Tuning a nanobody against a transposase zinc-ribbon protein

The target is a bacterial protein containing a transposase zinc-ribbon domain, and the sequence used here may be just one domain of it. The site combines two helical stretches, which offer a tryptophan, an isoleucine and several glutamates, with neighboring loops.

Target sequence: MGAKAKFSEGWCYETLREARWPNGTICPYCGQGRVTTHTRFTNTPRHRYLCLDCRRTFSDLTGTPFARTNLPLSTWFFCLQLSGQGLRTSELARELRVKWDTLLYMQRRLTLPLNRPGLIRRLREAAQEIQSE

Starting nanobody: QVQLVETGGGLVQAGGSLRLSCVASGGNFDVRRMGWFRQAPGKERDFVAGIFMKSSYIYYQDSVKGRFTISRDNAKNTVYLQMNSLKPEDTAVYYCKARIRLLSEGSPLVNVWGRGTLVTVSS

The two are predicted to dock like this:
Amino acid sequence: MGAKAKFSEGWCYETLREARWPNGTICPYCGQGRVTTHTRFTNTPRHRYLCLDCRRTFSDLTGTPFARTNLPLSTWFFCLQLSGQGLRTSELARELRVKWDTLLYMQRRLTLPLNRPGLIRRLREAAQEIQSE
Amino acid sequence: QVQLVETGGGLVQAGGSLRLSCVASGGNFDVRRMGWFRQAPGKERDFVAGIFMKSSYIYYQDSVKGRFTISRDNAKNTVYLQMNSLKPEDTAVYYCKARIRLLSEGSPLVNVWGRGTLVTVSS
Repeated sequence: MGAKAKFSEGWCYETLREARWPNGTICPYCGQGRVTTHTRFTNTPRHRYLCLDCRRTFSDLTGTPFARTNLPLSTWFFCLQLSGQGLRTSELARELRVKWDTLLYMQRRLTLPLNRPGLIRRLREAAQEIQSE
Repeated sequence: QVQLVETGGGLVQAGGSLRLSCVASGGNFDVRRMGWFRQAPGKERDFVAGIFMKSSYIYYQDSVKGRFTISRDNAKNTVYLQMNSLKPEDTAVYYCKARIRLLSEGSPLVNVWGRGTLVTVSS
């Protein structure tokens, strides 16, 4: 139950890519825009890329708070949606159906990389836009 | 400069159908996302359906899944909303929203809203 059923992984990744790279994919390592997509055969929600300039690979999540975690992107979007509602931490953990320490971990990740406040704000706005009663 | 024009609203009996259209025009732009919102009297504007124009990824508010279908025609910068099995609760002004990329230089990504089209579903 709860709003996480509203956030398919596909929507989350489409929204993340739009917010992150409005003018085309940019390599997080070298800043160049010459990248190619490795995903070939499926409607795989997360995409991977090869930078043609620095030859490094990366994904939609590389360099974001969501990288290197077992949490699905939909859980992160649900957290962002609810964070604007003034819920207490215990209420938020219950709504997300995650353990307390998982929620504290998520909140820390969302707040520590202050050099990306525009991205998190845009993602929160997108998650809240599709909220319904 | 960029304008969204909705058409297809009107009065319909419960159980009936309507097809809304929204055309984006005016200038040099690339449409990234289009969608529909609705506002009933005295209520907040609520999301209804959306589509990512390039990937064709579609998403819906839960209350309209199975009854409403969004589709697109990229050549015409148009989105459609087929509304079937309409209920009196669907009565609202329906607004089109587009997220567009202006192509004239540094190319900011902006949101544009239509003026809305009234849908009335009588019991």

Every structure and binding outcome here is a computational prediction, and none comes from an experiment. Residues are numbered sequentially along each chain, not by an antibody scheme.

At the start, the binder's CDR2 residues F52, Y57 and Y59 gather around target W11, while binder S55 hydrogen-bonds to target E14. Binder R33 and K97 form salt bridges with target E18 and E129, respectively, and framework residues F37 and F47 rest on target E129 and I130. All edits are to the binder, and each variant is compared with the working design, the best so far.

What happens with Y59H in CDR2 and R101L in CDR3?

Result: The variant ranks worse. Histidine gives up the tyrosine's contact with target W11, instead touching target K6 and I130 and hydrogen-bonding to the K6 backbone. Leucine cannot keep the arginine's hydrogen bond to target N23. Binder R99 gains a salt bridge to target E18, but binder Y57 loses its hydrogen bonds. The losses seem to outweigh the gains, though neither edit can be singled out.

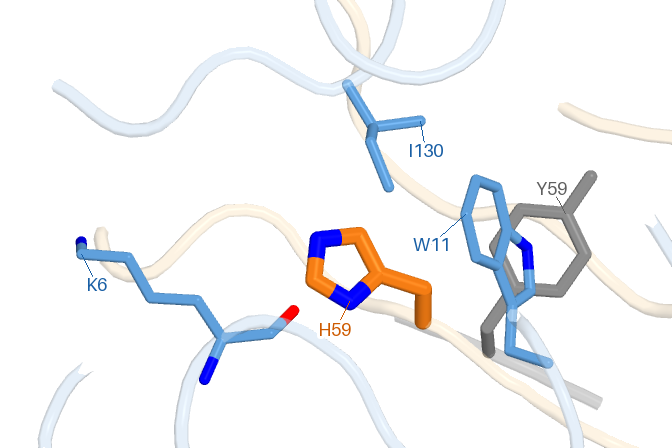
Y59H with target K6, W11 and I130, showing the old side chain in gray, the new in orange and target residues in blue. Throughout, dashed lines are the polar contacts of just the one model drawn; the text goes by what most predictions agree on, which may be fewer bonds.

How does R33Y in CDR1 fare together with R101T?

Result: It scores far below the working design. Tyrosine lacks the charge for the salt bridge to target E18, and threonine is much shorter than the arginine that reaches target N23. Either could matter, but the binder cannot be placed reliably, so its new contacts are unknown.

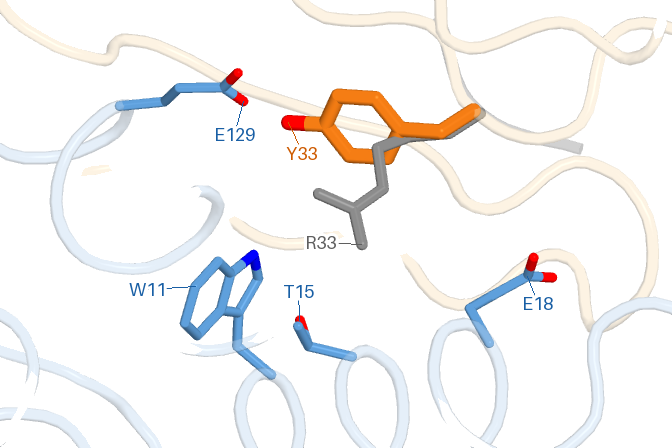
R33Y with target W11, T15, E18 and E129.

What does adding a hydroxyl through F52Y do?

Result: Predicted affinity decreases sharply. The phenylalanine lies against target W11, E14 and T15, and with tyrosine no dependable binding geometry emerges. The ring probably occupies a snug space where an extra polar group is hard to bury.

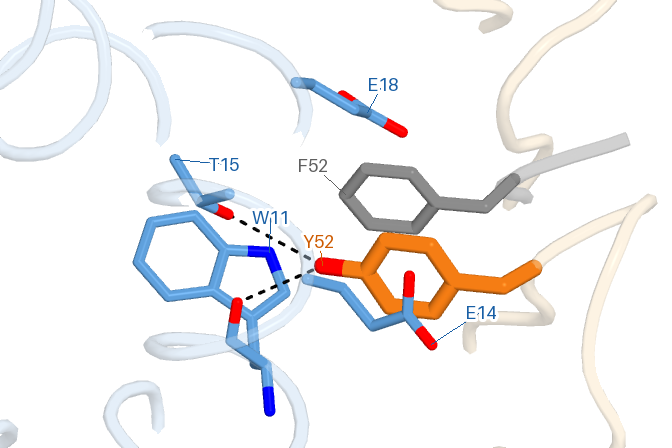
F52Y with target W11, E14, T15 and E18.

What about a different aromatic ring nearby, Y57W?

Result: This variant is predicted to bind far worse, and its placement is uncertain. The tyrosine covers target G10, W11 and E14 while hydrogen-bonding to target S8 and the W11 backbone. Tryptophan is bulkier and has no hydroxyl, so it likely cannot do both jobs.

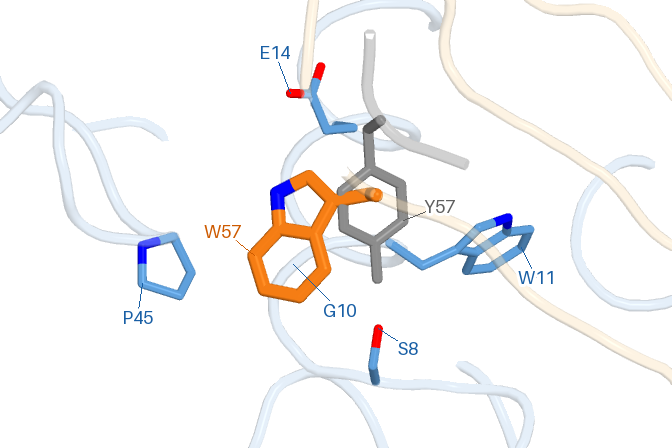
Y57W with target S8, G10, W11 and E14.

How does the design respond to S107T in CDR3?

Result: It ranks better, and S107T joins the working design. Serine and threonine both only graze target N23, so direct contact does not explain the gain. Elsewhere, binder R99 forms a salt bridge with target E18, and binder L109 settles against the same glutamate. The branched threonine may favor a loop shape that presents those side chains.

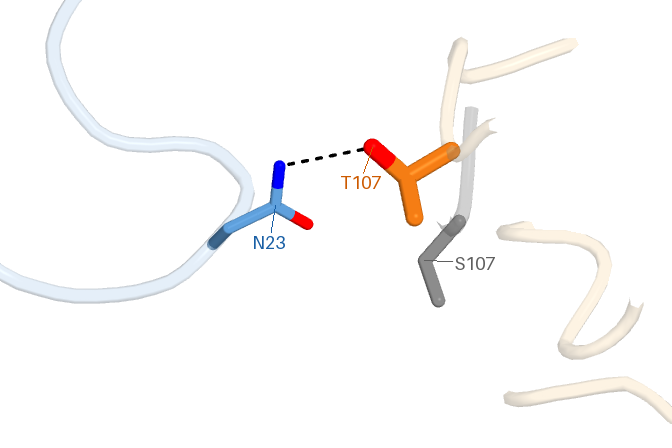
S107T with target N23.

What follows from T107N and L109V in the same loop?

Result: Predicted affinity decreases. The leucine touches target E18 and P22, whereas neither new side chain keeps a consistent contact. The binder shifts, gaining contacts from its R33, F52 and R99 to target T15, E18 and E129, respectively. Meanwhile its framework residues F37, F47 and Q61 let go of target E129, I130 and S132, which may account for the decline.

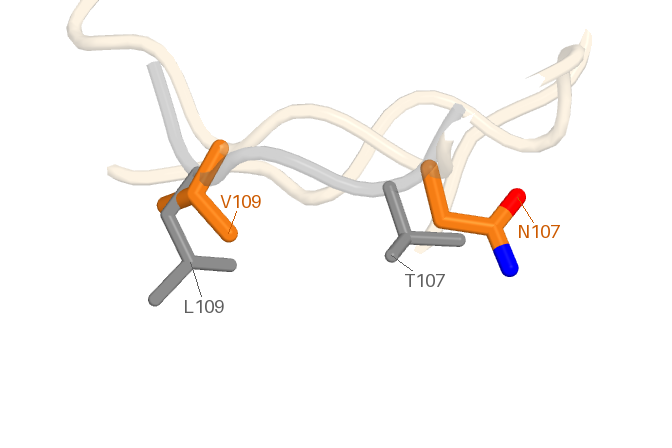
L109V and T107N, with the old binder laid onto the new pose and no target residues drawn.

What if CDR2 takes F52N and S55R together?

Result: The variant ranks far worse, with no trustworthy model of the complex. Asparagine removes the ring that meets target W11, and arginine replaces the small serine bonded to target E14. Although arginine can pair with glutamate, it may be too long here. The two effects cannot be separated.

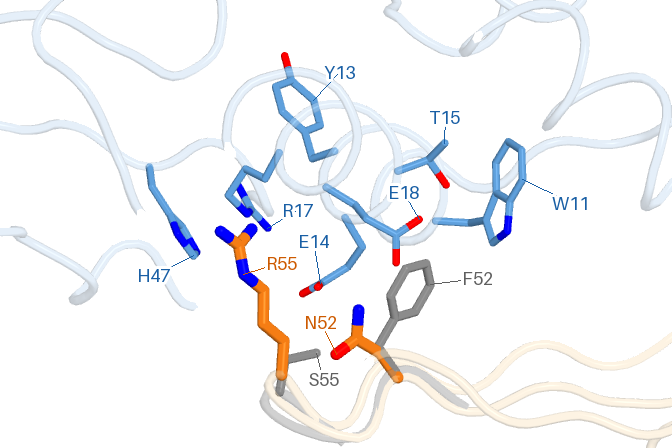
F52N and S55R laid onto the earlier design's pose, with target W11, E14, T15, R17 and E18.

How do S55G and R99S compare with the working design?

Result: Together they score far below it. Glycine has no hydroxyl to offer target E14, and serine cannot replace the arginine's salt bridge to target E18. Removing partners for two glutamates on one helix is a plausible cause, though the variant's position is too uncertain to confirm it.

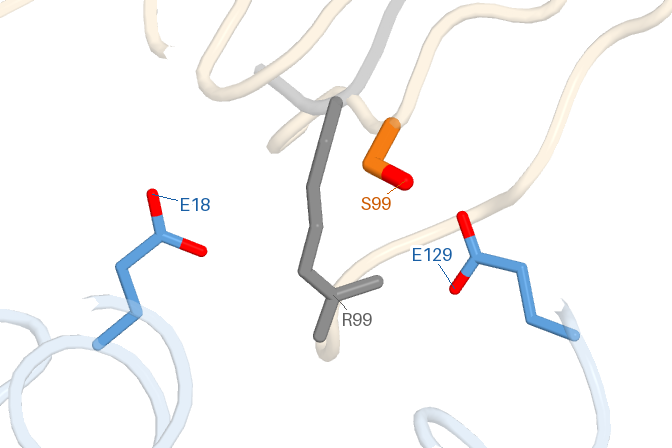
R99S with target E18 and E129.

What comes of pairing S55V with Y57R?

Result: Predicted affinity decreases greatly, and the binder finds no clear placement. Valine's side chain cannot hydrogen-bond to target E14, while arginine substitutes a flexible, charged chain for the ring over target G10 and W11. Both changes probably disturb the fit of CDR2.

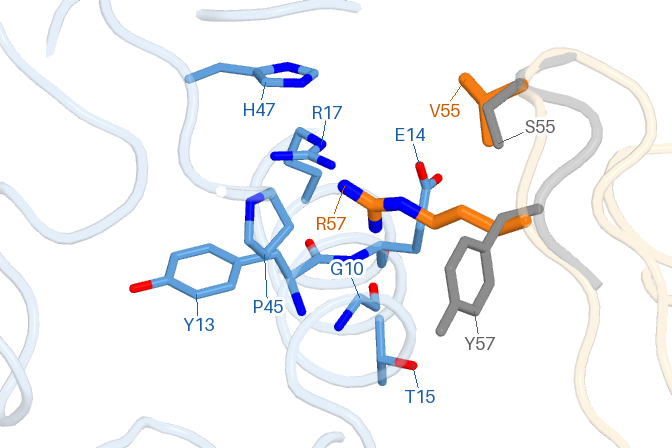
Y57R and S55V laid onto the earlier design's pose, with target G10, Y13, E14 and R17.

And what of S55I with Y57W?

Result: This pair ranks far worse too, leaving no reliable contacts to read. Both hydroxyls that bond to the target are gone. Because Y57W is already very costly alone, the variant says little about isoleucine itself.

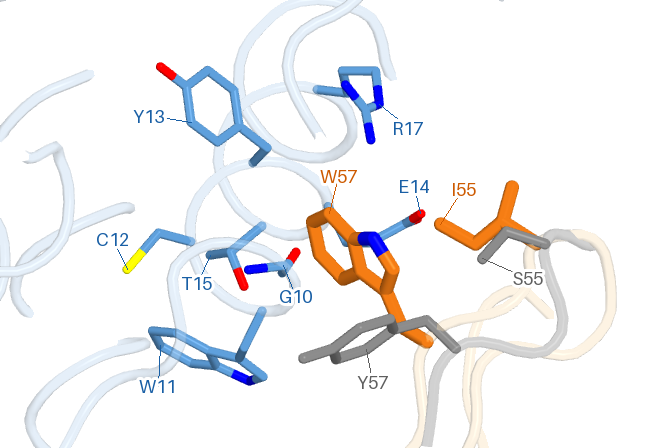
Y57W and S55I laid onto the earlier design's pose, with target G10, W11, E14 and T15.

What happens when R33Y and K97F exchange charges for rings?

Result: The variant is predicted to bind far worse, and how it would sit is unresolved. Neither ring can form the original salt bridges to target E18 and E129. This suggests that aromatic bulk is a poor substitute for positive charge on this acidic surface.

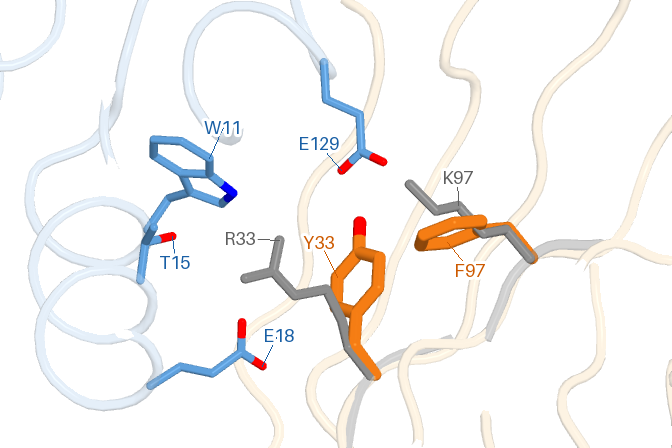
R33Y and K97F laid onto the earlier design's pose, with target W11, T15, E18 and E129.

What does L109V do by itself?

Result: It scores below the working design. Valine, one carbon shorter, loses the leucine's contacts with target E18 and P22, and the hydrogen bond from binder Q61 to target S132 also disappears. Reach appears to matter here, and this edit may explain part of the earlier decline alongside T107N.

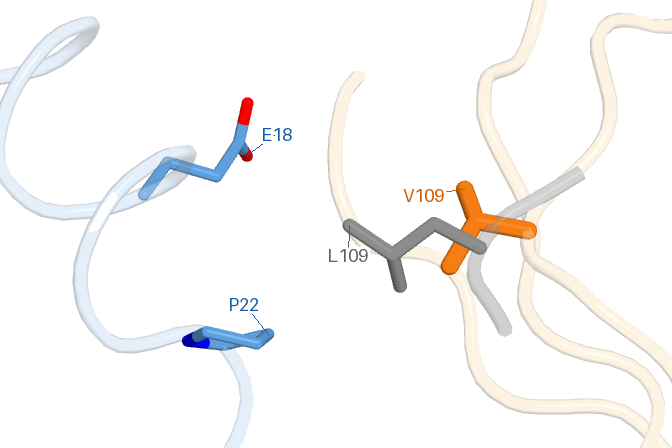
L109V with target E18 and P22.

How does Y57R fare alone?

Result: It ranks far worse, with no credible binding arrangement, even though binder S55 is retained. Since neither arginine nor tryptophan can stand in, the patch around target S8, G10 and W11 seems to favor tyrosine's particular combination of ring and hydroxyl.

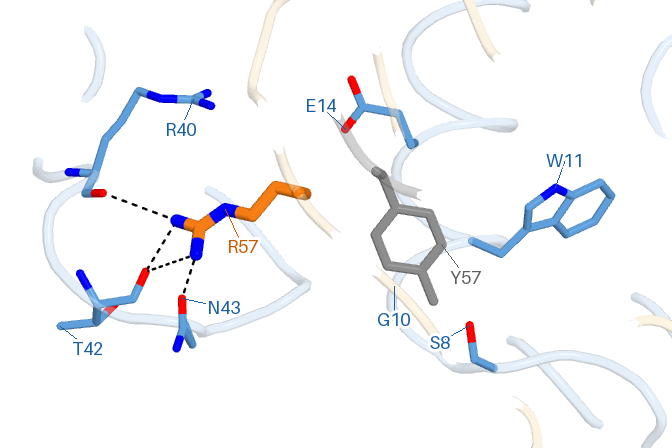
Y57R with target S8, G10, W11, E14 and R40.

What if R33N and K97N put neutral amides in place of the two charges?

Result: Predicted affinity decreases. The salt bridges from these positions to target E18 and E129 vanish, and the binder sits differently. Its N33 hydrogen-bonds to target Q85, while its N97 has no lasting partner. The original charges may therefore help set the binder's orientation.

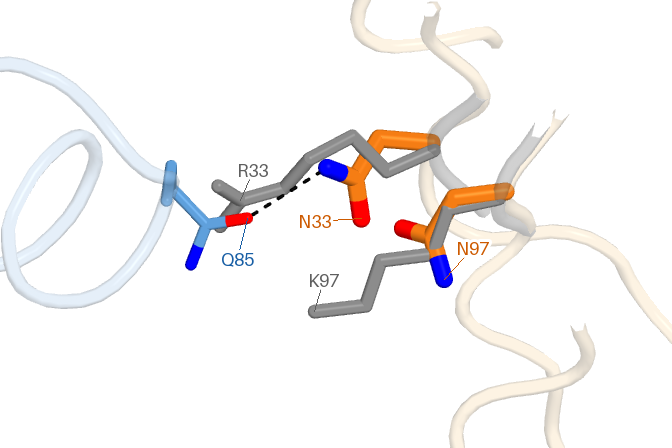
R33N and K97N with target Q85, the old binder laid onto the new pose.

What happens when R32H in CDR1 accompanies F52Y in CDR2?

Result: The variant scores far below the working design, and its placement is too uncertain to show new contacts. Histidine is shorter than the arginine it replaces and may not keep the hydrogen bond to the target's P22 backbone. However, F52Y, which alters the ring against target W11, E14 and T15, already ranks far worse alone and could explain the whole decline.

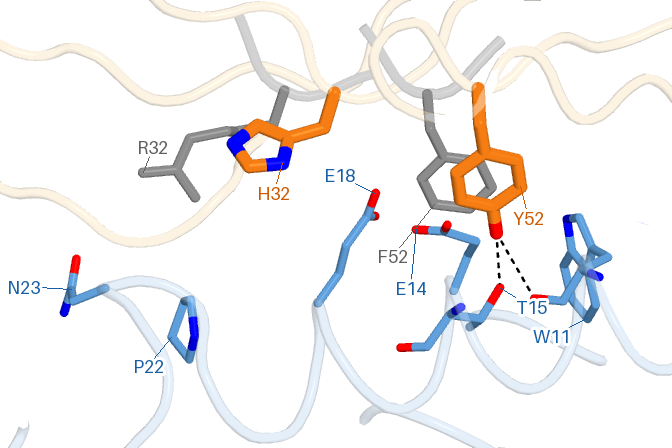
F52Y and R32H with target W11, E14, T15, E18, P22 and N23.

What is the effect of R32L in CDR1 with L103F in CDR3?

Result: The variant scores above the working design, and both edits are kept. Binder position 32 trades a hydrogen bond to the target's P22 backbone for packing against target E18, plausibly along the glutamate's nonpolar stem. Binder F52 also gains contact with that glutamate as binder L109 loses it, and binder R101 now lies against target N23. Binder position 103 has no persistent target contact before or after. The contacts point toward R32L, but neither edit is tested alone, so the credit stays with the pair.

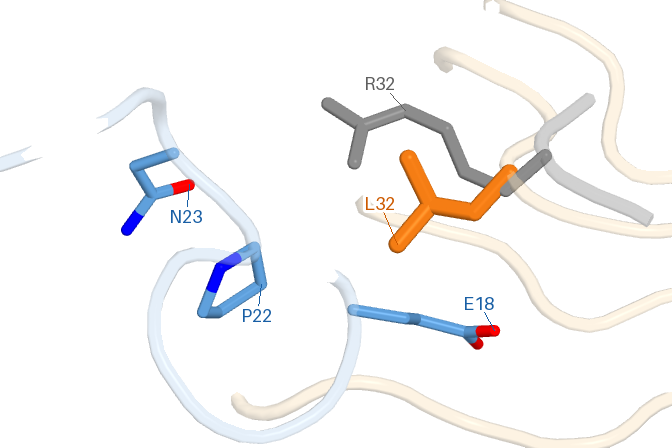
R32L with target E18, P22 and N23.

The best design overall carries R32L, L103F and S107T. It ranks far better than the starting nanobody, and its interface is predicted with confidence.

Final sequence: QVQLVETGGGLVQAGGSLRLSCVASGGNFDVLRMGWFRQAPGKERDFVAGIFMKSSYIYYQDSVKGRFTISRDNAKNTVYLQMNSLKPEDTAVYYCKARIRLFSEGTPLVNVWGRGTLVTVSS

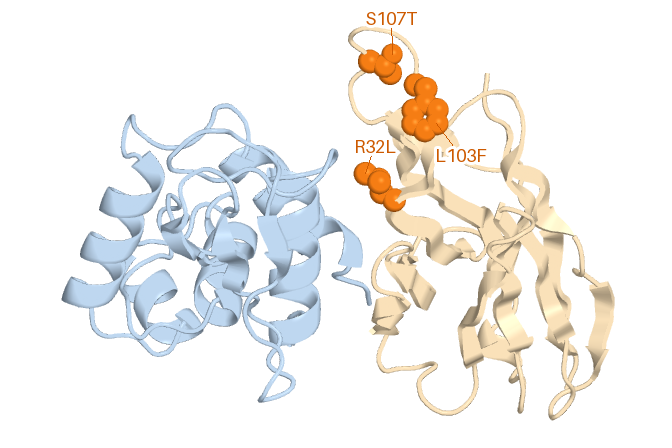
The whole final complex, with the target in pale blue, the binder in pale orange and side chains that differ from the start as orange spheres.

The predictions favor a closely fitted CDR2 over the target helix bearing W11 and E14. Phenylalanine at binder position 52 and tyrosine at 57 have the clearest support, since even conservative single edits there rank far worse. Binder S55 and Y59 also look worth keeping, although they are only edited in combinations.

Around that core, the predictions favor positive side chains facing the glutamates: binder R33 and R99 for target E18, and binder K97 for target E129. They also favor leucine at binder position 109 to reach target P22, threonine at 107, and the binder pair L32 and F103. Binder R101 holds the target loop at P22 and N23, while framework F37, F47, D46 and Q61 cover target E129, I130 and S132. The changes to avoid, by these predictions, are reshaping the rings at binder positions 52 and 57, shortening the leucine at 109, and stripping away the charges that face the target's glutamates.